How can a binder grip a surface made mostly of loops, where oily side chains lie among charged groups and backbone atoms that would otherwise bond to water? This site on an acyl-CoA thioester hydrolase from Gammaproteobacteria poses that problem for a 93-residue helical minibinder. All structures and binding effects here are computed, and none is measured.

Target sequence: MKSFPLKPRFSETDAMGHINNTSIAVWFETARLEFLTDVFIDKGDGQPNWFMASQTIDYLSENLFGIEVRMDLSVIHIGNTSFKVGCKMYQNDKQTVRASAVLVHVDLATKKPTPIHDRMRAILEQELDADWL

Starting binder: SDPATVRRIEAQFRALRRLVAEARRGGMTAAARMRLKQAMHAIGMSIERAWRDDGKLSNEDSARYFRELVRIARENGLKMNELIEAGRQVENQ

Each mutant is compared with the parent, the best design so far, and its changes carry forward only if it becomes the new parent.

Problem: What do W51Y, R52I and F66Y do together? Binder Trp51 lies against target Lys7, Pro8 and the Phe65–Glu68 loop. Binder Arg52 bonds to the target's Lys7 backbone, and binder Phe66 touches target Phe10 and Phe65.

Solution: Predicted affinity is far lower. No reliable binding arrangement emerges, so contacts cannot explain the loss.

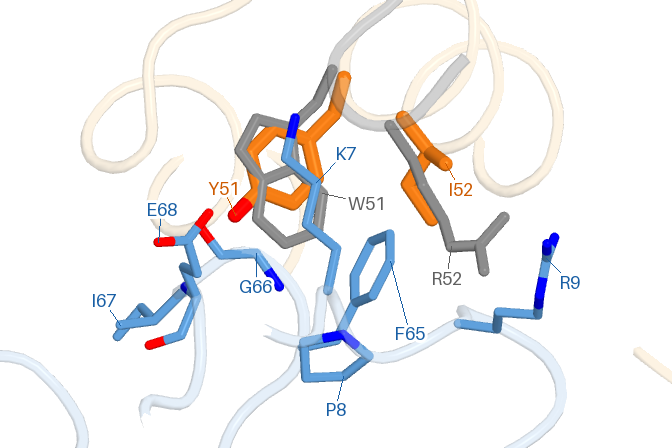
W51Y and R52I, with old side chains gray and new ones orange, beside target Lys7, Arg9 and Phe65 in blue. Here and below, any dashes link polar atoms that lie close in one sampled model; the description keeps to bonds found in a majority of the models.

Problem: How do E48Y, F66R and I84S fare? Binder Glu48 forms a salt bridge with target Arg9 and a hydrogen bond to the target's Phe10 backbone. Binder Phe66 and Ile84 also touch Phe10.

Solution: This mutant is a much poorer predicted binder and cannot be placed with confidence. Losing a charge pair and two oily side chains together may be responsible.

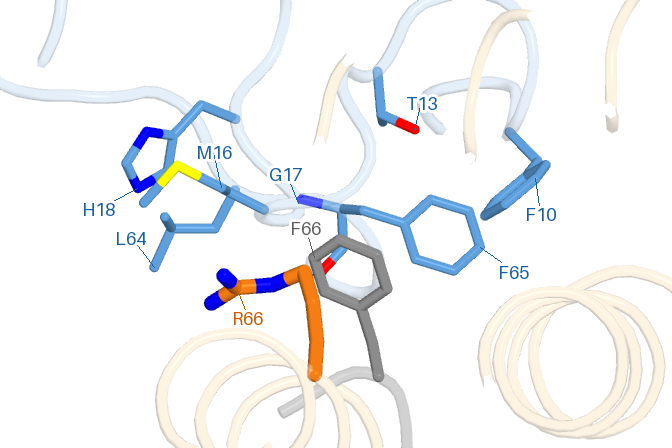
F66R near target Phe10, Thr13 and Phe65.

Problem: What follows from A15S, N59Q and I84V? Binder Ala15, in helix 1, makes no lasting contact. Asn59, in helix 3, grazes target Gly66, and Ile84, in helix 4, meets target Phe10, Ser11 and Thr13.

Solution: Predicted affinity is higher, and this mutant becomes the parent. Gln59 rests on target Ile67 and hydrogen-bonds to target Asn92 and the Glu68 backbone. Val84 gives up Thr13, and Ser15 stays out of contact. Binder Met80 gains a backbone bond to target Ala15, and binder Leu83 reaches target Phe10. Glutamine's longer reach is a plausible cause, though no change is tested alone.

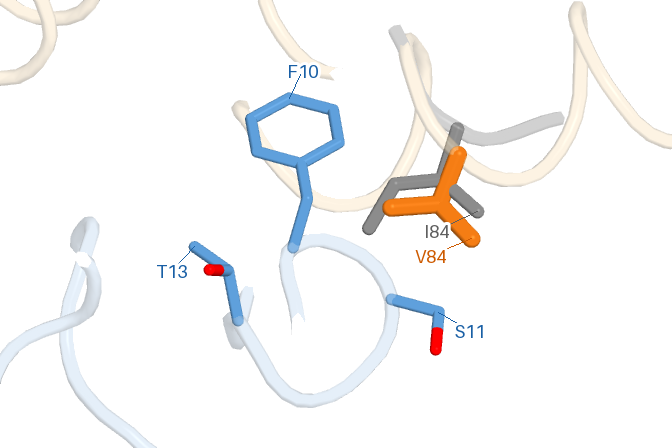
I84V beside target Phe10, Ser11 and Thr13.

Problem: What about W51K, F66E and N81S? Binder Trp51 spans the target's Lys7 and Phe65 loops, binder Phe66 touches target Phe10, Thr13, Gly17 and Phe65, and binder Asn81 meets target Ala15.

Solution: The result is a far poorer predicted binder with no dependable pose. Charges may be costly on this largely nonpolar patch.

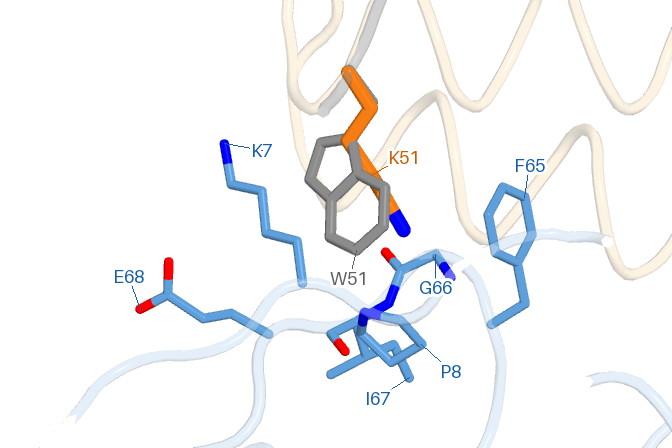
W51K, laid onto the parent's pose, near target Lys7, Pro8 and Phe65–Glu68.

Problem: What does Q59K do, given that binder Gln59 engages target Ile67, Glu68 and Asn92?

Solution: Predicted affinity is much lower. Lys59 keeps only the bond to Asn92, and binder Ala63 and Leu83 lose target Ile67 and Phe10, respectively. An amide can both donate and accept hydrogen bonds, whereas lysine's side chain only donates, which probably suits this spot less well.

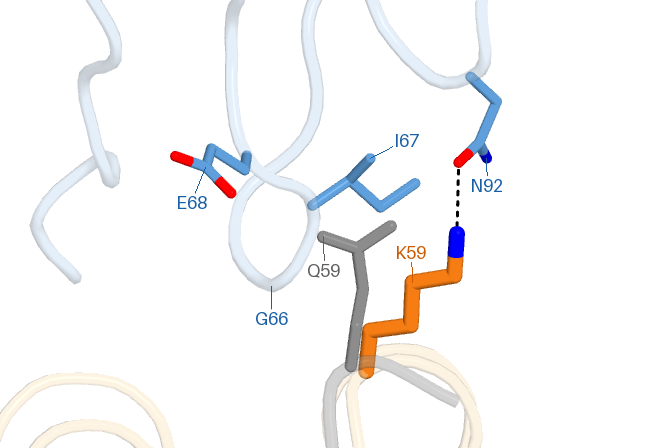
Q59K beside target Ile67, Glu68 and Asn92.

Problem: How does W51Q fare? The binder's tryptophan, in helix 2, covers target Lys7, Pro8 and Phe65–Glu68.

Solution: It gives a poorer predicted binder. Gln51 retains the backbone bond to Lys7 and adds a bond to the backbone of target Gly66, but packs against Gly66 alone. The new bond apparently cannot replace the broad ring.

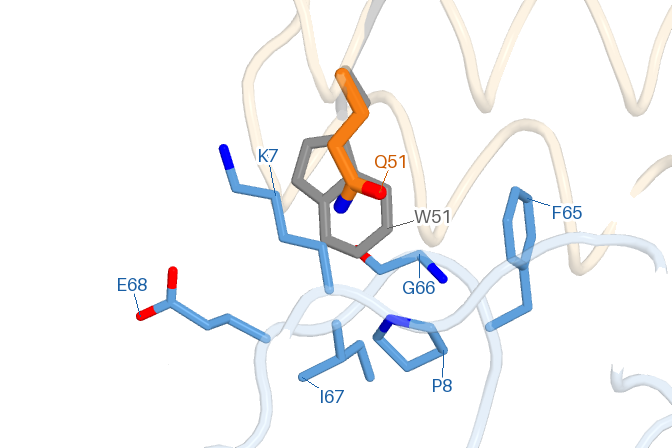
W51Q with target Lys7, Pro8 and Gly66.

Problem: What comes of S58P? Binder Ser58 sits in the loop before helix 3, without persistent target contact.

Solution: The mutant is a better predicted binder and becomes the parent. Pro58 makes no lasting contact either, but binder Ser62 now packs against target Gly66. Proline restricts the backbone and may steady the start of the helix.

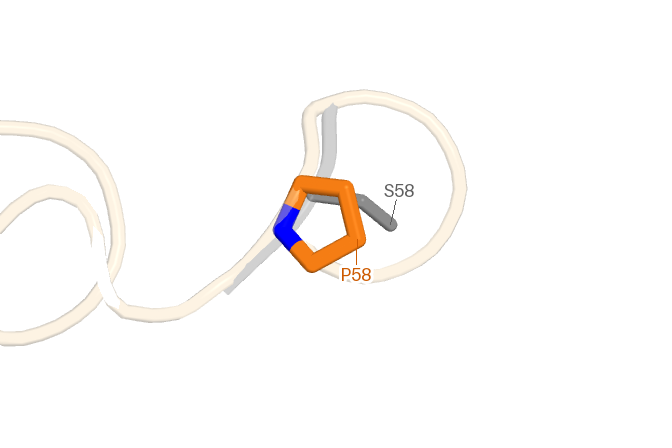
S58P, with no target residue near enough to draw.

Problem: What happens with G44A, W51Y and R52I? In helix 2, Gly44 brushes target Phe10 and Phe65, Trp51 spans the two target loops, and Arg52 touches target Lys7 and Arg9.

Solution: Predicted affinity is far lower. Ala44 meets Phe10, and binder Asp53 pairs with Arg9. Tyr51 bonds to the target's Glu68 backbone but loses target Pro8, Phe65 and Ile67, and both Tyr51 and Ile52 lack the former bonds to Lys7. These losses probably outweigh the gains.

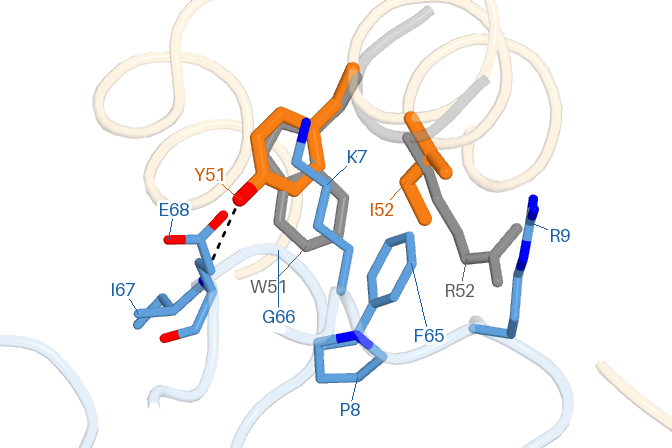
W51Y and R52I near target Lys7, Arg9 and Glu68.

Problem: What is the effect of E48D? Binder Glu48 pairs with target Arg9, touches target Phe65 and bonds to the Phe10 backbone.

Solution: This is a poorer predicted binder. Asp48 keeps the backbone bond but loses the salt bridge, while binder His41 and Met45 lose target Phe10. With the same charge and one carbon fewer, aspartate seems too short to hold both partners.

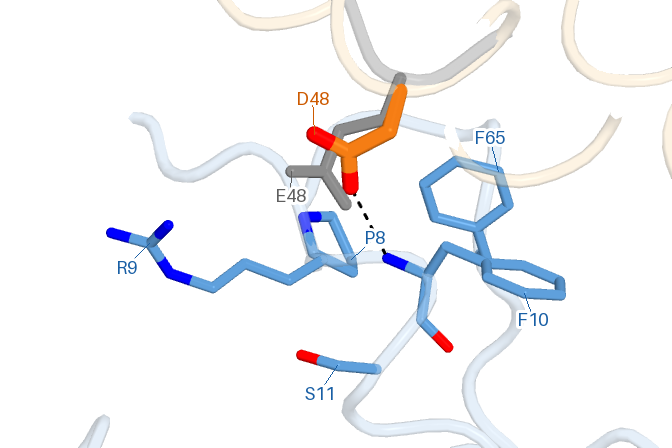
E48D beside target Arg9, Phe10 and Phe65.

Problem: How does K37Y fare? Binder Lys37, in helix 2, has no regular partner on the target.

Solution: Predicted affinity is lower. Tyr37 finds no partner either, and binder Met45 loses target Phe10. The contacts offer no clear explanation.

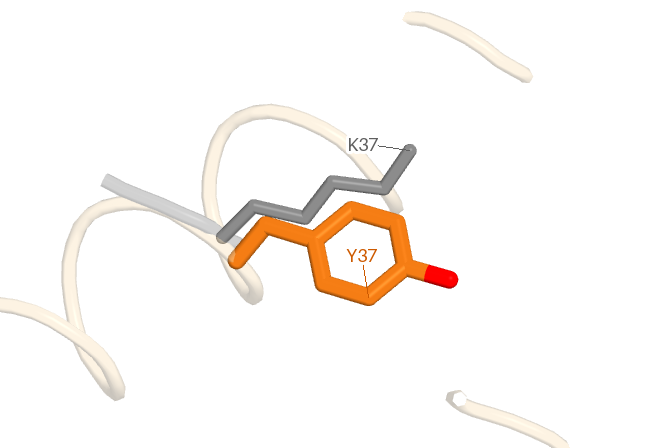
K37Y, with no target residue within drawing distance.

Problem: What does W51I do? Binder Trp51 rests on target Lys7, Pro8, Phe65, Gly66 and Ile67.

Solution: It makes a much poorer predicted binder. Ile51 preserves the backbone bond to Lys7 but packs only against Gly66. Oiliness alone appears insufficient, since a compact, branched side chain cannot cover both loops as a flat ring does.

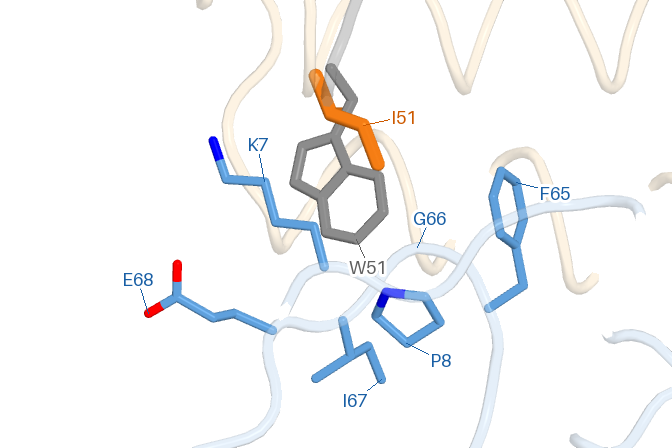
W51I among target Lys7, Pro8 and Phe65–Glu68.

Problem: What results from R52I, F66Y and N81P? Binder Arg52 touches target Lys7 and Arg9, binder Phe66 meets target Phe10, Thr13 and Phe65, and binder Asn81 lies against target Asp14 and Ala15.

Solution: Predicted affinity is much lower. The binder sits differently, with Ile52 just grazing Arg9 and neither Tyr66 nor Pro81 in lasting contact. Which change drives the shift is unclear.

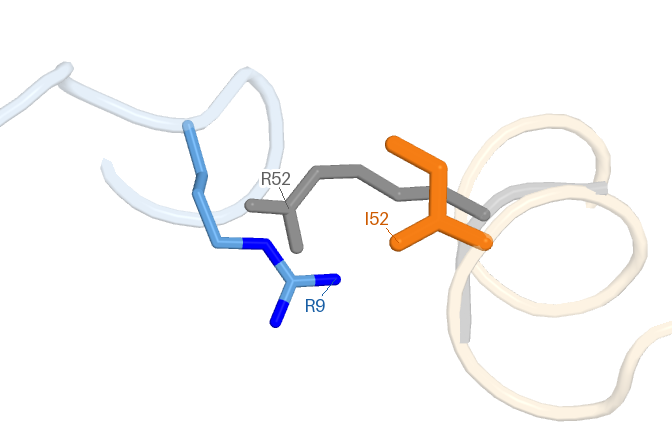
R52I near target Arg9, with the old binder laid onto the new pose.

Problem: What about F66A alone, which removes the helix 3 ring that touches target Phe10, Thr13 and Phe65?

Solution: Predicted affinity is about unchanged, and the parent stays. Ala66 still touches Phe65, and binder Ala63 gains a backbone bond to target Gly66. The ring seems dispensable, so earlier losses involving this position may reflect the polar replacements or the accompanying changes.

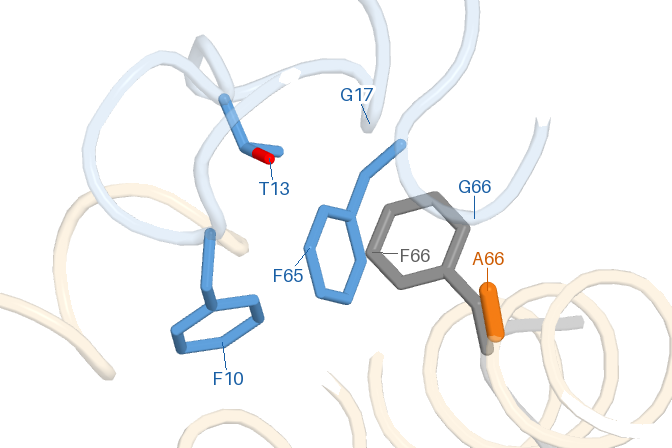
F66A beside target Phe10, Thr13 and Phe65.

Problem: How do R52M, Q59I and L83Y fare? Binder Arg52 bonds to target Lys7, binder Gln59 bonds to target Glu68 and Asn92, and binder Leu83 touches target Phe10.

Solution: They yield a far poorer predicted binder whose placement is uncertain. Methionine and isoleucine cannot reproduce those side-chain hydrogen bonds, which may contribute.

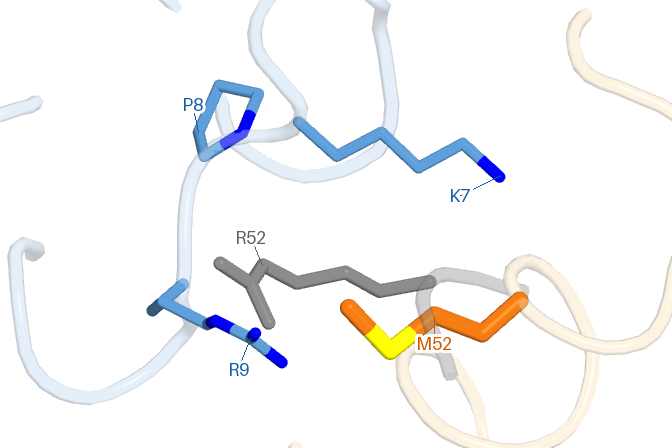
R52M near target Lys7, Pro8 and Arg9.

Problem: What follows from E48F, R52E and Q59M? The three original binder residues bond to the backbone of target Phe10, Lys7 and Glu68, respectively, and Glu48 also pairs with target Arg9.

Solution: Predicted affinity is far lower, and no convincing complex is modelled. Removing several polar anchors at once is a likely reason.

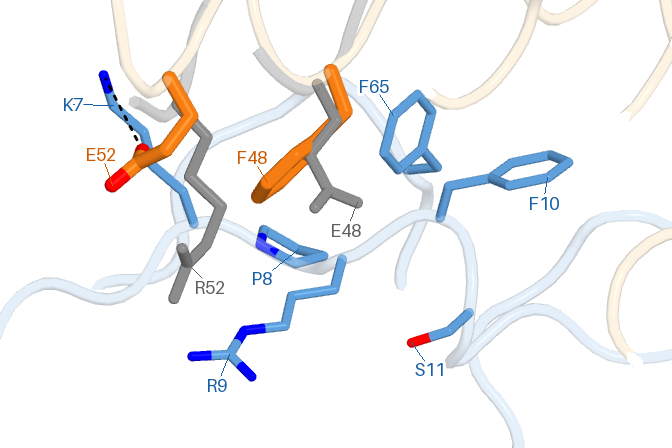
E48F and R52E with target Lys7, Arg9 and Phe10.

Problem: What do I47V, M80S and N81H do? Binder Ile47 touches target Phe65. In helix 4, Met80 lies against target Phe10, Thr13 and Gly17 and bonds through its backbone to target Ala15, while Asn81 meets target Asp14 and Ala15.

Solution: The mutant is a much poorer predicted binder. Val47 keeps Phe65 and His81 keeps Ala15, but Ser80 only skims the surface, and binder His41 and Met45 lose Phe10. Losing methionine's bulk may matter, although that change is not isolated.

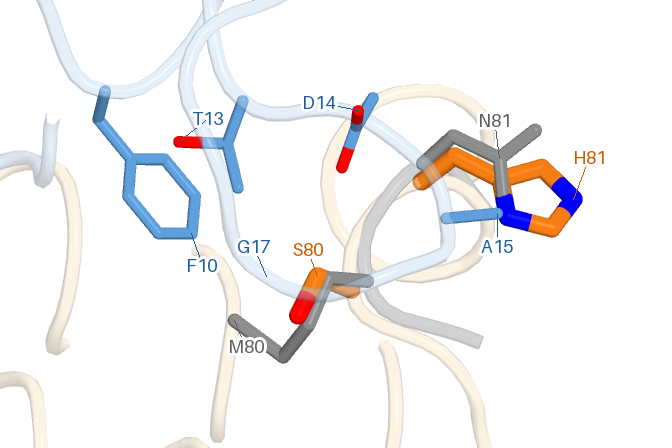
M80S and N81H near target Phe10, Thr13 and Ala15.

The best design overall carries A15S, S58P, N59Q and I84V. It is a far better predicted binder than the start, with a confidently modelled interface.

Final binder: SDPATVRRIEAQFRSLRRLVAEARRGGMTAAARMRLKQAMHAIGMSIERAWRDDGKLPQEDSARYFRELVRIARENGLKMNELVEAGRQVENQ

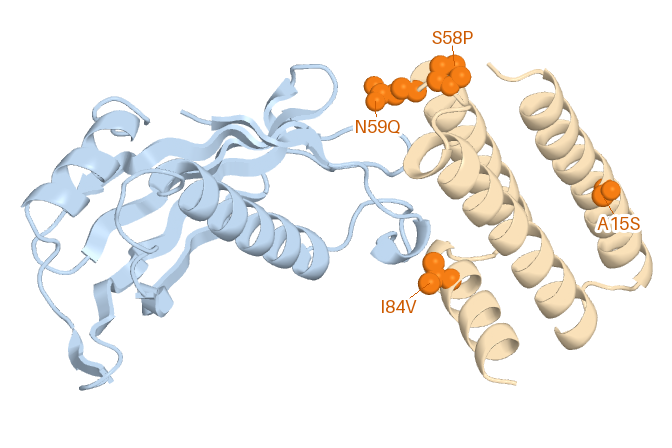
The final complex, with the target pale blue, the binder pale orange and side chains that differ from the start as orange spheres.

The predictions favor a binder that combines broad nonpolar cover with polar groups of suitable reach. Single changes make the clearest case for three binder residues: Trp51, a wide ring across two target loops; Glu48, an acid long enough to pair with target Arg9; and Gln59, an amide that bonds to target Asn92 and the Glu68 backbone. Binder Pro58 helps too, probably by stiffening its loop.

Combined changes suggest, less firmly, keeping binder Arg52 for its bond to target Lys7, and binder Met80 among the oily side chains around target Phe10. Binder position 66 accepts either phenylalanine or alanine. The predictions disfavor smaller side chains at 51, a shorter acid at 48, lysine at 59, tyrosine at 37, and replacing several polar anchors together.